# Shaping a minibinder for a Clostridiaceae putative amidase

An arginine stands out at this binding site: it sits on a strand, while the rest of the site is built from loops and helices. The target is a putative amidase domain-containing protein from Clostridiaceae, and its partner is a helical minibinder of 88 residues.

Target sequence: MLNNSLQPYNRRDAVAYARQWALGRNPRYADFEKMGGDCTNFASQVLHAGGCPMNYSPNGWYYRSLNDRAPAWTSVKYLHRFLLYNRSTGPVAKETDLYGITLGDLIQLDFEDDGIYNHTPVVVEILPGERRLDKILIAAHTIDRIDYPVSNYTFQKIRFLHILGYRR

Starting binder: MTEEEAMRHLEEGMKYGPGDDAVALFYELADEMKNPELARKVRKVVKRIRKTARALTDPAIQAKRNREADEKRLRKQVKRLVELLEAD

Computed backbone of the complex, before any changes:
Amino acid sequence: MLNNSLQPYNRRDAVAYARQWALGRNPRYADFEKMGGDCTNFASQVLHAGGCPMNYSPNGWYYRSLNDRAPAWTSVKYLHRFLLYNRSTGPVAKETDLYGITLGDLIQLDFEDDGIYNHTPVVVEILPGERRLDKILIAAHTIDRIDYPVSNYTFQKIRFLHILGYRR
Amino acid sequence: MTEEEAMRHLEEGMKYGPGDDAVALFYELADEMKNPELARKVRKVVKRIRKTARALTDPAIQAKRNREADEKRLRKQVKRLVELLEAD
């Protein structure tokens, strides 16, 4: 896989979408808040708003309706797997660190230190100065957050997912 | 949050695995609590909830367990969670 085959992820459009819908629900999508959590559905919408096309393969990343969606669209584990291993249509990411994360990227949190990640916030702002977790502000659903410092979460492990771009 | 809401939230999350994503809400609710001792108790109960949800959703574990007893255990755990949240 060559990086020159990737199309640029529109971080401005992604963040604008995240800010528009952080405290609301886009009616084009089902609301999973009372159905196990909406954080990954929200993150997937943000990636899509940033130009990433859906991947309709069996192990893809897509949303057609409440009952016709890929596991990767709404699940922390399967979104991570899709982003890291996707070789066809859709977004592609790599794991990075506090210094490599930027606007429109995703963070995932493990609340229990068991290697199972539970939450996927979206980076919407990085405050200037020394890079620290309290300078990384996120938007997320369930609970709805906007401009929320990562350090406000009580978590045991964190991973940073840098979106490299997408394939058509 | 009522017991019914918390149970529905877990049950929907359990359709897609052991409820790993669903428990995020409960951990976030603990982060918003004013009493740190109650928050600690909530996190402990949430860890137990996830263990029970895993037992209910993993075929290998379920083959060795009583489903009805695990479902009853989960409801008691969720009741305790809600009691702790309301005590704040």

All structures and effects on binding here are computed, so they are plausible guesses and not measurements. Each round makes substitutions in the template, meaning the best binder so far.

## Round 1: Lysine in place of Arg8, glutamate in place of Asp31

Binder Arg8, on helix 1, grazes target Lys34. Asp31, on helix 2, rests against target Tyr153 and hydrogen-bonds to Thr154. For this variant, the predicted affinity declines sharply.

No reliable pose emerges, so contacts cannot explain the loss, and neither substitution can be singled out.

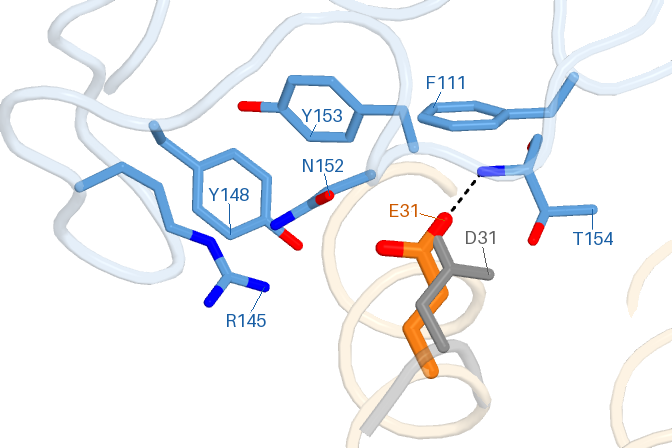
Glutamate in place of Asp31 near target Tyr153 and Thr154, with the old side chain gray, the new one orange and target residues blue. The close-ups each come from a single predicted structure, whose polar contacts are dashed; the text counts only contacts that most of the models share.

## Round 2: Lysine in place of Asp21, aspartate in place of Glu28

Both acids lie on helix 2. Asp21 hydrogen-bonds to the backbone of target Val76, while Glu28 bonds to that of target Ile143 and pairs with Arg145. In this variant, the modelled bond with the target is far weaker than in the template.

The binder's placement is uncertain. Reversing one charge or shortening the other side chain may break these backbone bonds.

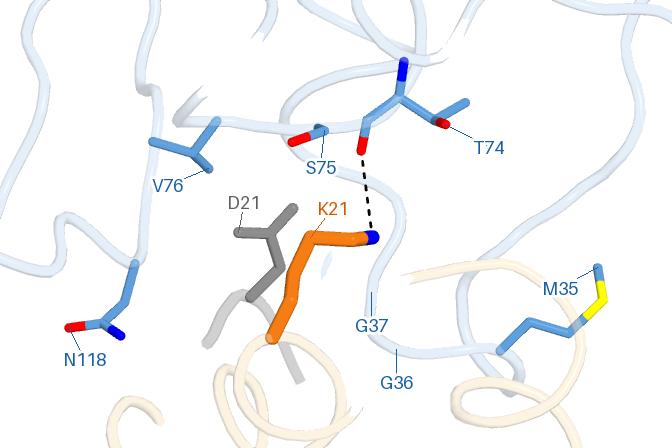
Lysine in place of Asp21, near target Ser75 and Val76.

## Round 3: Tyrosine in place of Ala22, tryptophan in place of Arg54

Ala22, on helix 2, shares a backbone hydrogen bond with target Gly36. Arg54, on helix 3, brushes target Ile116. For the binder carrying both aromatics, the predicted association is strongly disfavored relative to the template.

There is no dependable pose, but such a close backbone approach may leave little room for tyrosine.

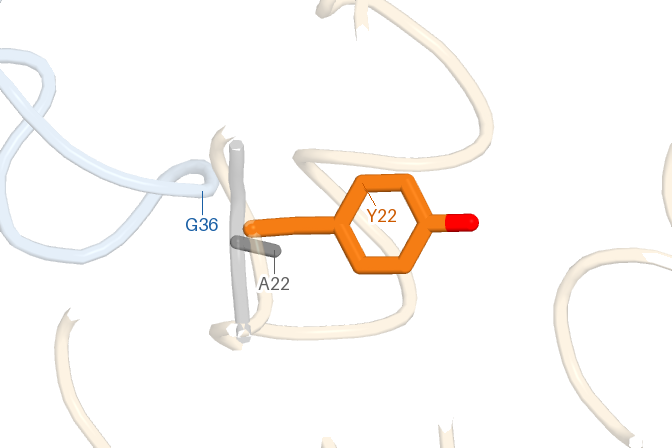
Tyrosine in place of Ala22, beside target Gly36.

## Round 4: Threonine in place of Val23, arginine in place of Glu28

On helix 2, Val23 scarcely reaches target Asn118, while Glu28 forms its salt bridge with target Arg145. Consider these substitutions, which tend to worsen computed binding greatly.

The complex is again poorly defined. An arginine at position 28 might repel target Arg145.

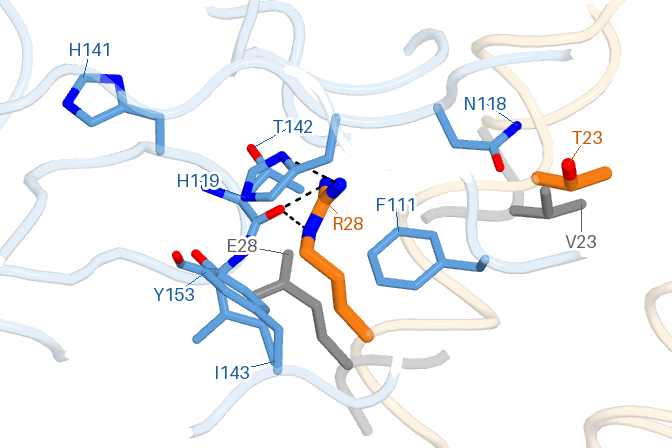
Arginine in place of Glu28 and threonine in place of Val23, with target Asn118, His119 and Ile143.

## Round 5: Tyrosine in place of Asp20, histidine in place of Tyr27

On helix 2, Asp20 touches target Ile116 and bonds through its backbone to Asn118. Tyr27 lies against target Phe111 and hydrogen-bonds to Glu112. Following these substitutions, predicted binding is reduced.

His27 keeps the same partners, but Tyr20 lies against target Met35 and Gly36, and binder Leu25 leaves target Ile143. The cost may come from this rearrangement or from histidine's smaller ring.

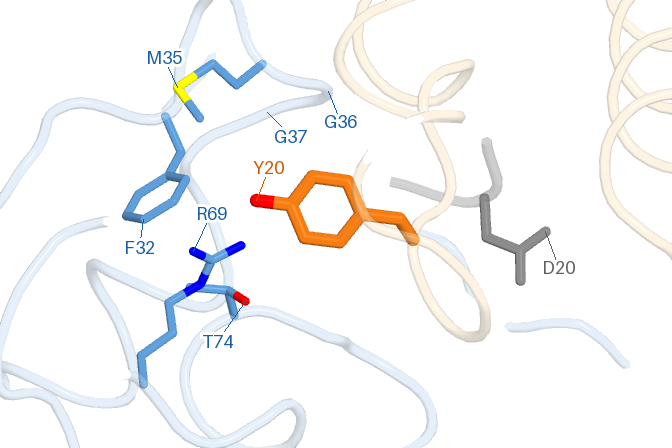
Tyrosine in place of Asp20 near target Met35 and Gly36, with the old binder laid onto the new pose.

## Round 6: Tyrosine in place of Ala24, lysine in place of Arg50

Ala24, on helix 2, sits against target Asn118. Arg50, on helix 3, touches target Glu112 and forms a salt bridge with Asp114. For this variant, the expected affinity declines steeply.

No trustworthy pose results. Tyrosine may be too bulky for the space that alanine occupies.

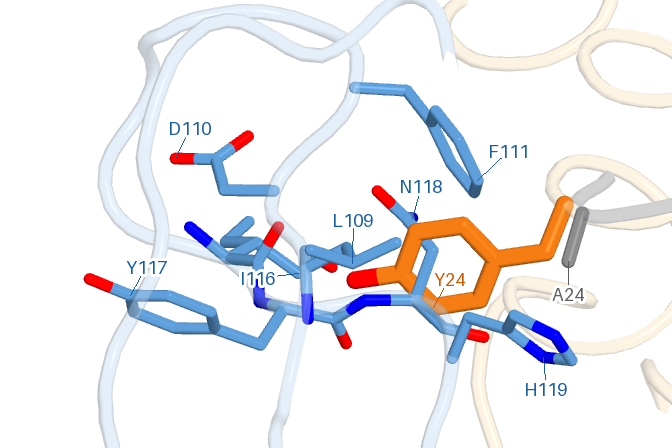
Tyrosine in place of Ala24 near target Phe111, Asn118 and His119, with the variant laid onto the template's pose.

## Round 7: Tryptophan in place of His9, leucine in place of Glu12

On helix 1, His9 hydrogen-bonds to the backbones of target Glu33 and Gly36, and Glu12 leans on target Met35. In this variant, the bond with the target is predicted to be stronger than in the template.

Trp9 trades those hydrogen bonds for packing across target Glu33, Gly36, Gly37 and Thr142. Leu12 stays on target Met35, joined by binder Gly13 and Tyr16. Nonpolar cover probably suits this methionine and its glycine-rich loop. Both substitutions enter the template.

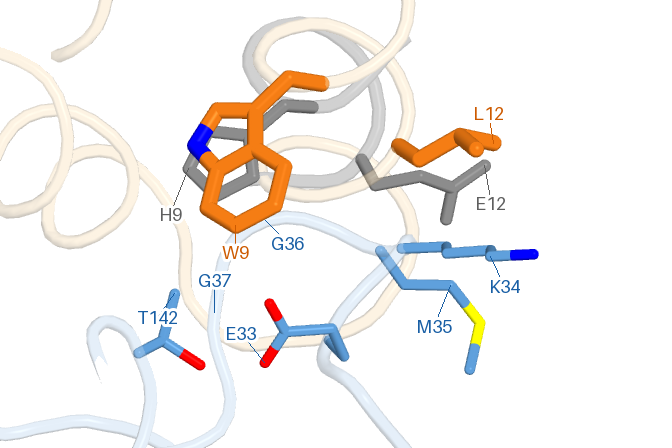
Tryptophan in place of His9 and leucine in place of Glu12, with target Glu33, Met35 and Gly36.

## Round 8: Glycine in place of Leu25, methionine in place of Leu29, glutamine in place of Asp31

Along helix 2, Leu25 meets target Ile143, Leu29 has no lasting contact, and Asp31 hydrogen-bonds to target Thr154. For the binder carrying these substitutions, the modelled association is heavily disfavored relative to the template.

Gln31 keeps a bond to target Thr154, but Gly25 only skims target Gly36, and Met29 hardly reaches target Ile143. Glycine is the likeliest cause, since it removes nonpolar surface and tends to loosen helices.

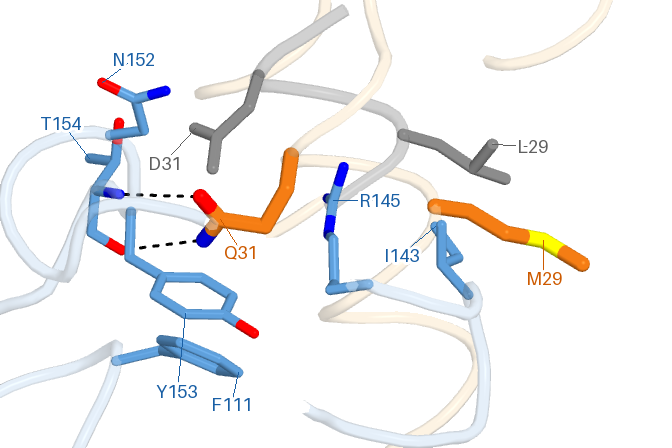
Glutamine in place of Asp31 and methionine in place of Leu29, with target Ile143, Tyr153 and Thr154.

## Round 9: Leucine in place of Gly17, asparagine in place of Ala24

Gly17, in the loop before helix 2, lightly brushes target Arg69, Thr74 and Ser75. Ala24 now rests on target Phe111 and His119. Consider this pair, which tends to improve predicted binding greatly.

The pose shifts. Leu17 covers target Phe32 and Gly36, Asn24 hydrogen-bonds to the backbone of target Asn118, and binder Pro18 reaches target Ser75 and Tyr78. These gains apparently outweigh the packing that binder Trp9 gives up. This variant becomes the template.

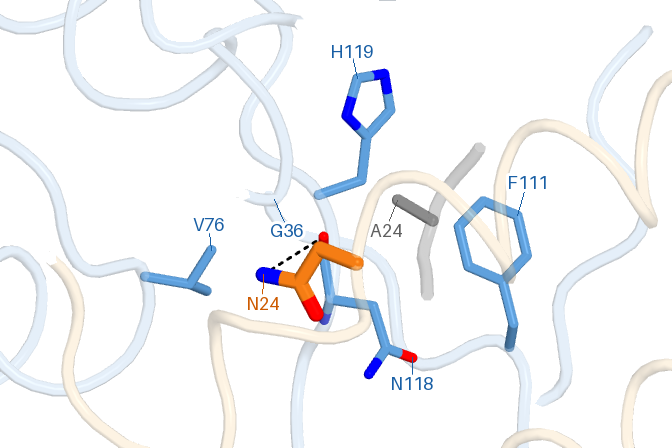
Asparagine in place of Ala24, with target Phe111, Asn118 and His119.

## Round 10: Tryptophan in place of Tyr27, lysine in place of Glu28

Tyr27 contacts target Phe111, Glu112 and Asn118. Glu28 lies along target His119 and Thr142 and bonds to the Ile143 backbone. Following these substitutions, computed binding is reduced.

Trp27 keeps its neighbors, while Lys28 bonds to target His119 and Thr142 but loses Ile143. As in round 4, positive charge may be unwelcome at position 28.

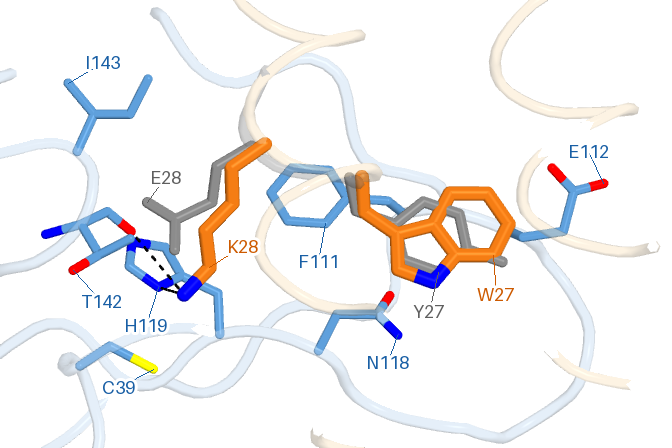
Lysine in place of Glu28 and tryptophan in place of Tyr27, with target Phe111, His119 and Thr142.

## Round 11: Tyrosine in place of Glu28, aspartate in place of Glu32

Glu28 and Glu32, a helical turn apart, both touch target Ile143, and Glu32 pairs with target Arg145. For this variant, the predicted affinity holds roughly steady, and the template stays.

Asp32 preserves the salt bridge. Tyr28 fits among target Phe111, His119 and Thr142 and bonds to the Asn118 backbone. This suggests that a neutral ring can stand in for the acid.

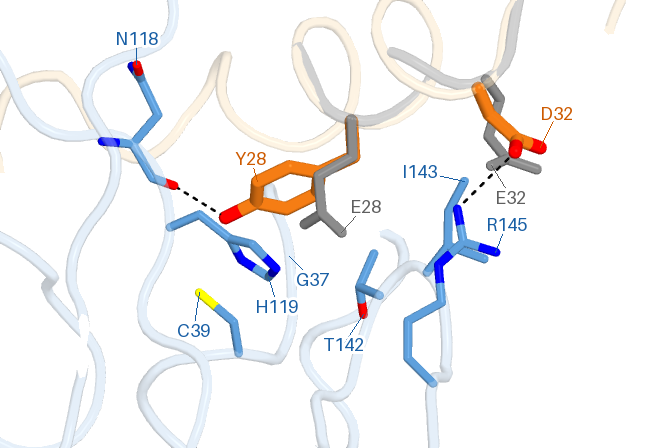
Tyrosine in place of Glu28 and aspartate in place of Glu32, with target Asn118, His119 and Arg145.

## Round 12: Tyrosine in place of Asp21, histidine in place of Asn24

Asp21 hydrogen-bonds to target Ser75 and the Val76 backbone, and Asn24 to the backbone of target Asn118. In this variant, the expected bond with the target is much weaker than in the template.

Tyr21 moves to target Ile116, His24 bonds to target Thr142, and binder Pro18 leaves target Ser75 and Tyr78. The binder seems to lose its anchor on that side of the site.

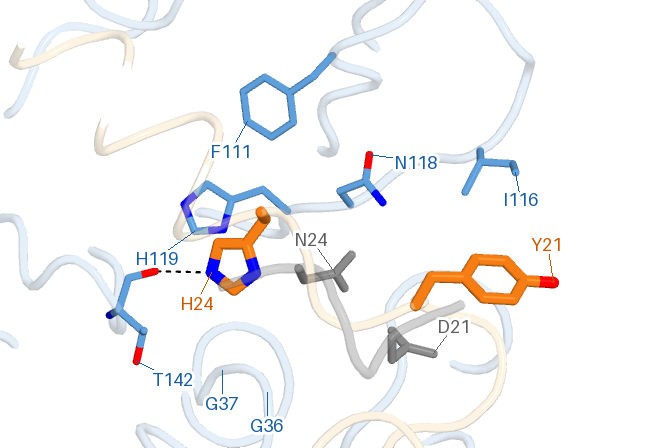
Histidine in place of Asn24 and tyrosine in place of Asp21, with target Ile116, Asn118 and Thr142.

## Round 13: Threonine in place of Asn24, glutamate in place of Ala55, aspartate in place of Glu86

Asn24 both bonds to and rests against target Asn118. Ala55 (helix 3) and Glu86 (helix 4) make no stable contact. For the binder carrying these substitutions, the predicted association is disfavored relative to the template.

Thr24 bonds to the backbones of target Asn118 and Gly36 but loses the packing, while Glu55 and Asp86 remain unengaged. The shorter, branched threonine may fit less well.

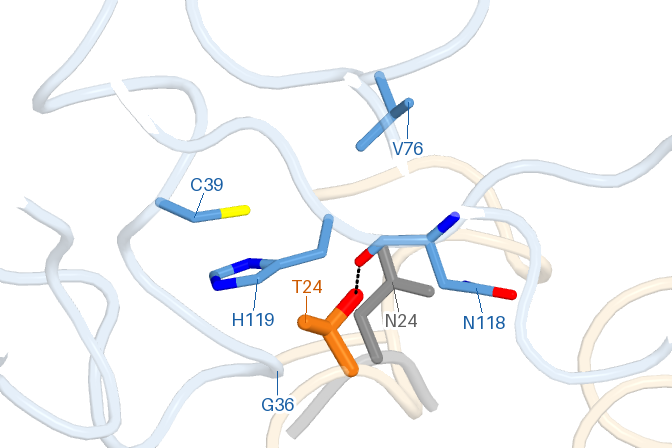
Threonine in place of Asn24, with target Gly36 and Asn118.

## Round 14: Tyrosine in place of Asp21, asparagine in place of Asp31

Asp21 holds target Ser75 and Val76. Asp31 touches target Phe111 and Tyr153 and bonds to the Thr154 backbone. Following these substitutions, modelled binding is greatly reduced.

Asn31 still bonds to target Thr154 but loses the aromatic contacts. Tyr21 touches target Ser75 and Val76 without hydrogen bonding. Rounds 2 and 12 also suggest that Asp21's bonds matter, although it is never changed alone.

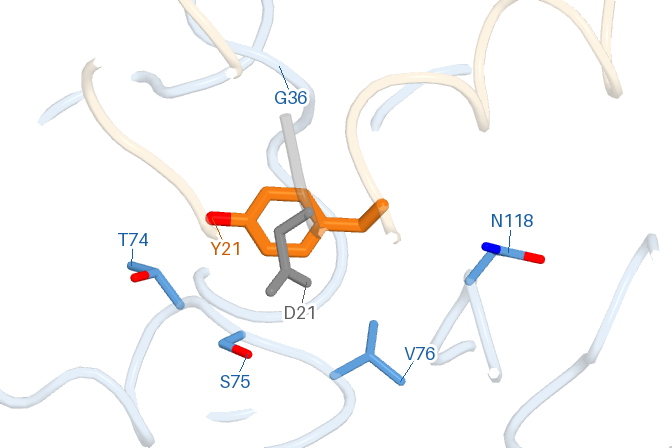
Tyrosine in place of Asp21, with target Ser75 and Val76.

## Round 15: Alanine in place of Gly19, glutamine in place of Asp31, glutamine in place of Arg73

Gly19 (helix 2) and Arg73 (helix 4) have no persistent target contact, while Asp31 meets target Phe111, Tyr153 and Thr154. For this variant, the predicted affinity improves, and all three substitutions are kept.

Gln31 adds packing against target Thr154, and binder Arg43 gains a salt bridge with target Glu112. Ala19 and Gln73 stay off the interface, though alanine may steady helix 2. The credit cannot be divided among them.

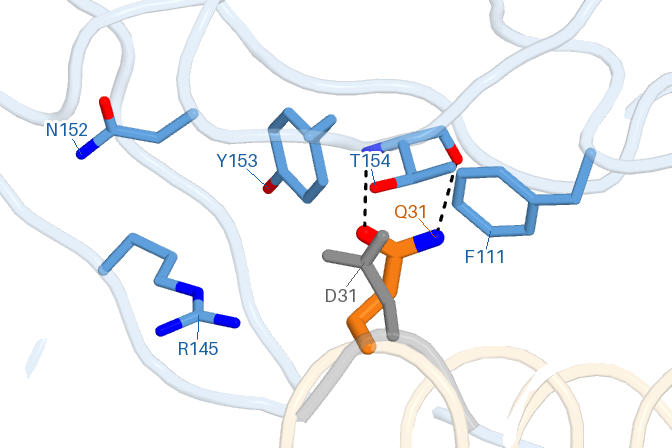
Glutamine in place of Asp31, with target Phe111, Tyr153 and Thr154.

## The resulting binder

The best design combines rounds 7, 9 and 15. It is predicted to bind far better than the start, with a confidently modelled interface.

Final binder: MTEEEAMRWLELGMKYLPADDAVNLFYELAQEMKNPELARKVRKVVKRIRKTARALTDPAIQAKRNREADEKQLRKQVKRLVELLEAD

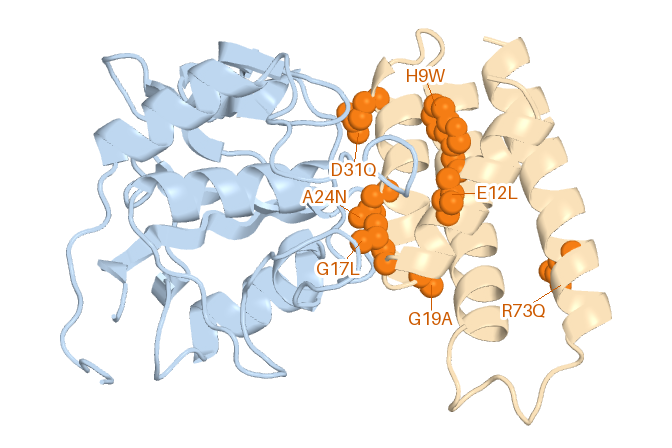
The final complex, with the target pale blue, the binder pale orange and side chains that differ from the start as orange spheres.

## What this target wants

Because substitutions come in groups, preferences at single positions are inferences. Binder helix 2 carries most of the interface, and the predictions favor polar side chains that reach the target's backbone: Asp21 to target Val76, Asn24 to target Asn118, and Gln31 to target Thr154. They also favor a large aromatic at position 27 against target Phe111, and either glutamate or tyrosine at 28. An acid at 32 pairs with target Arg145, while basic residues on helix 3 meet target Glu112 and Asp114.

On helix 1 and the following loop, the predictions favor nonpolar Trp9, Leu12 and Leu17 around target Lys34, Met35 and Phe32. They disfavor replacing Asp21, placing rings at 20, 22 or 24, trimming Leu25 to glycine, and putting a positive charge at 28.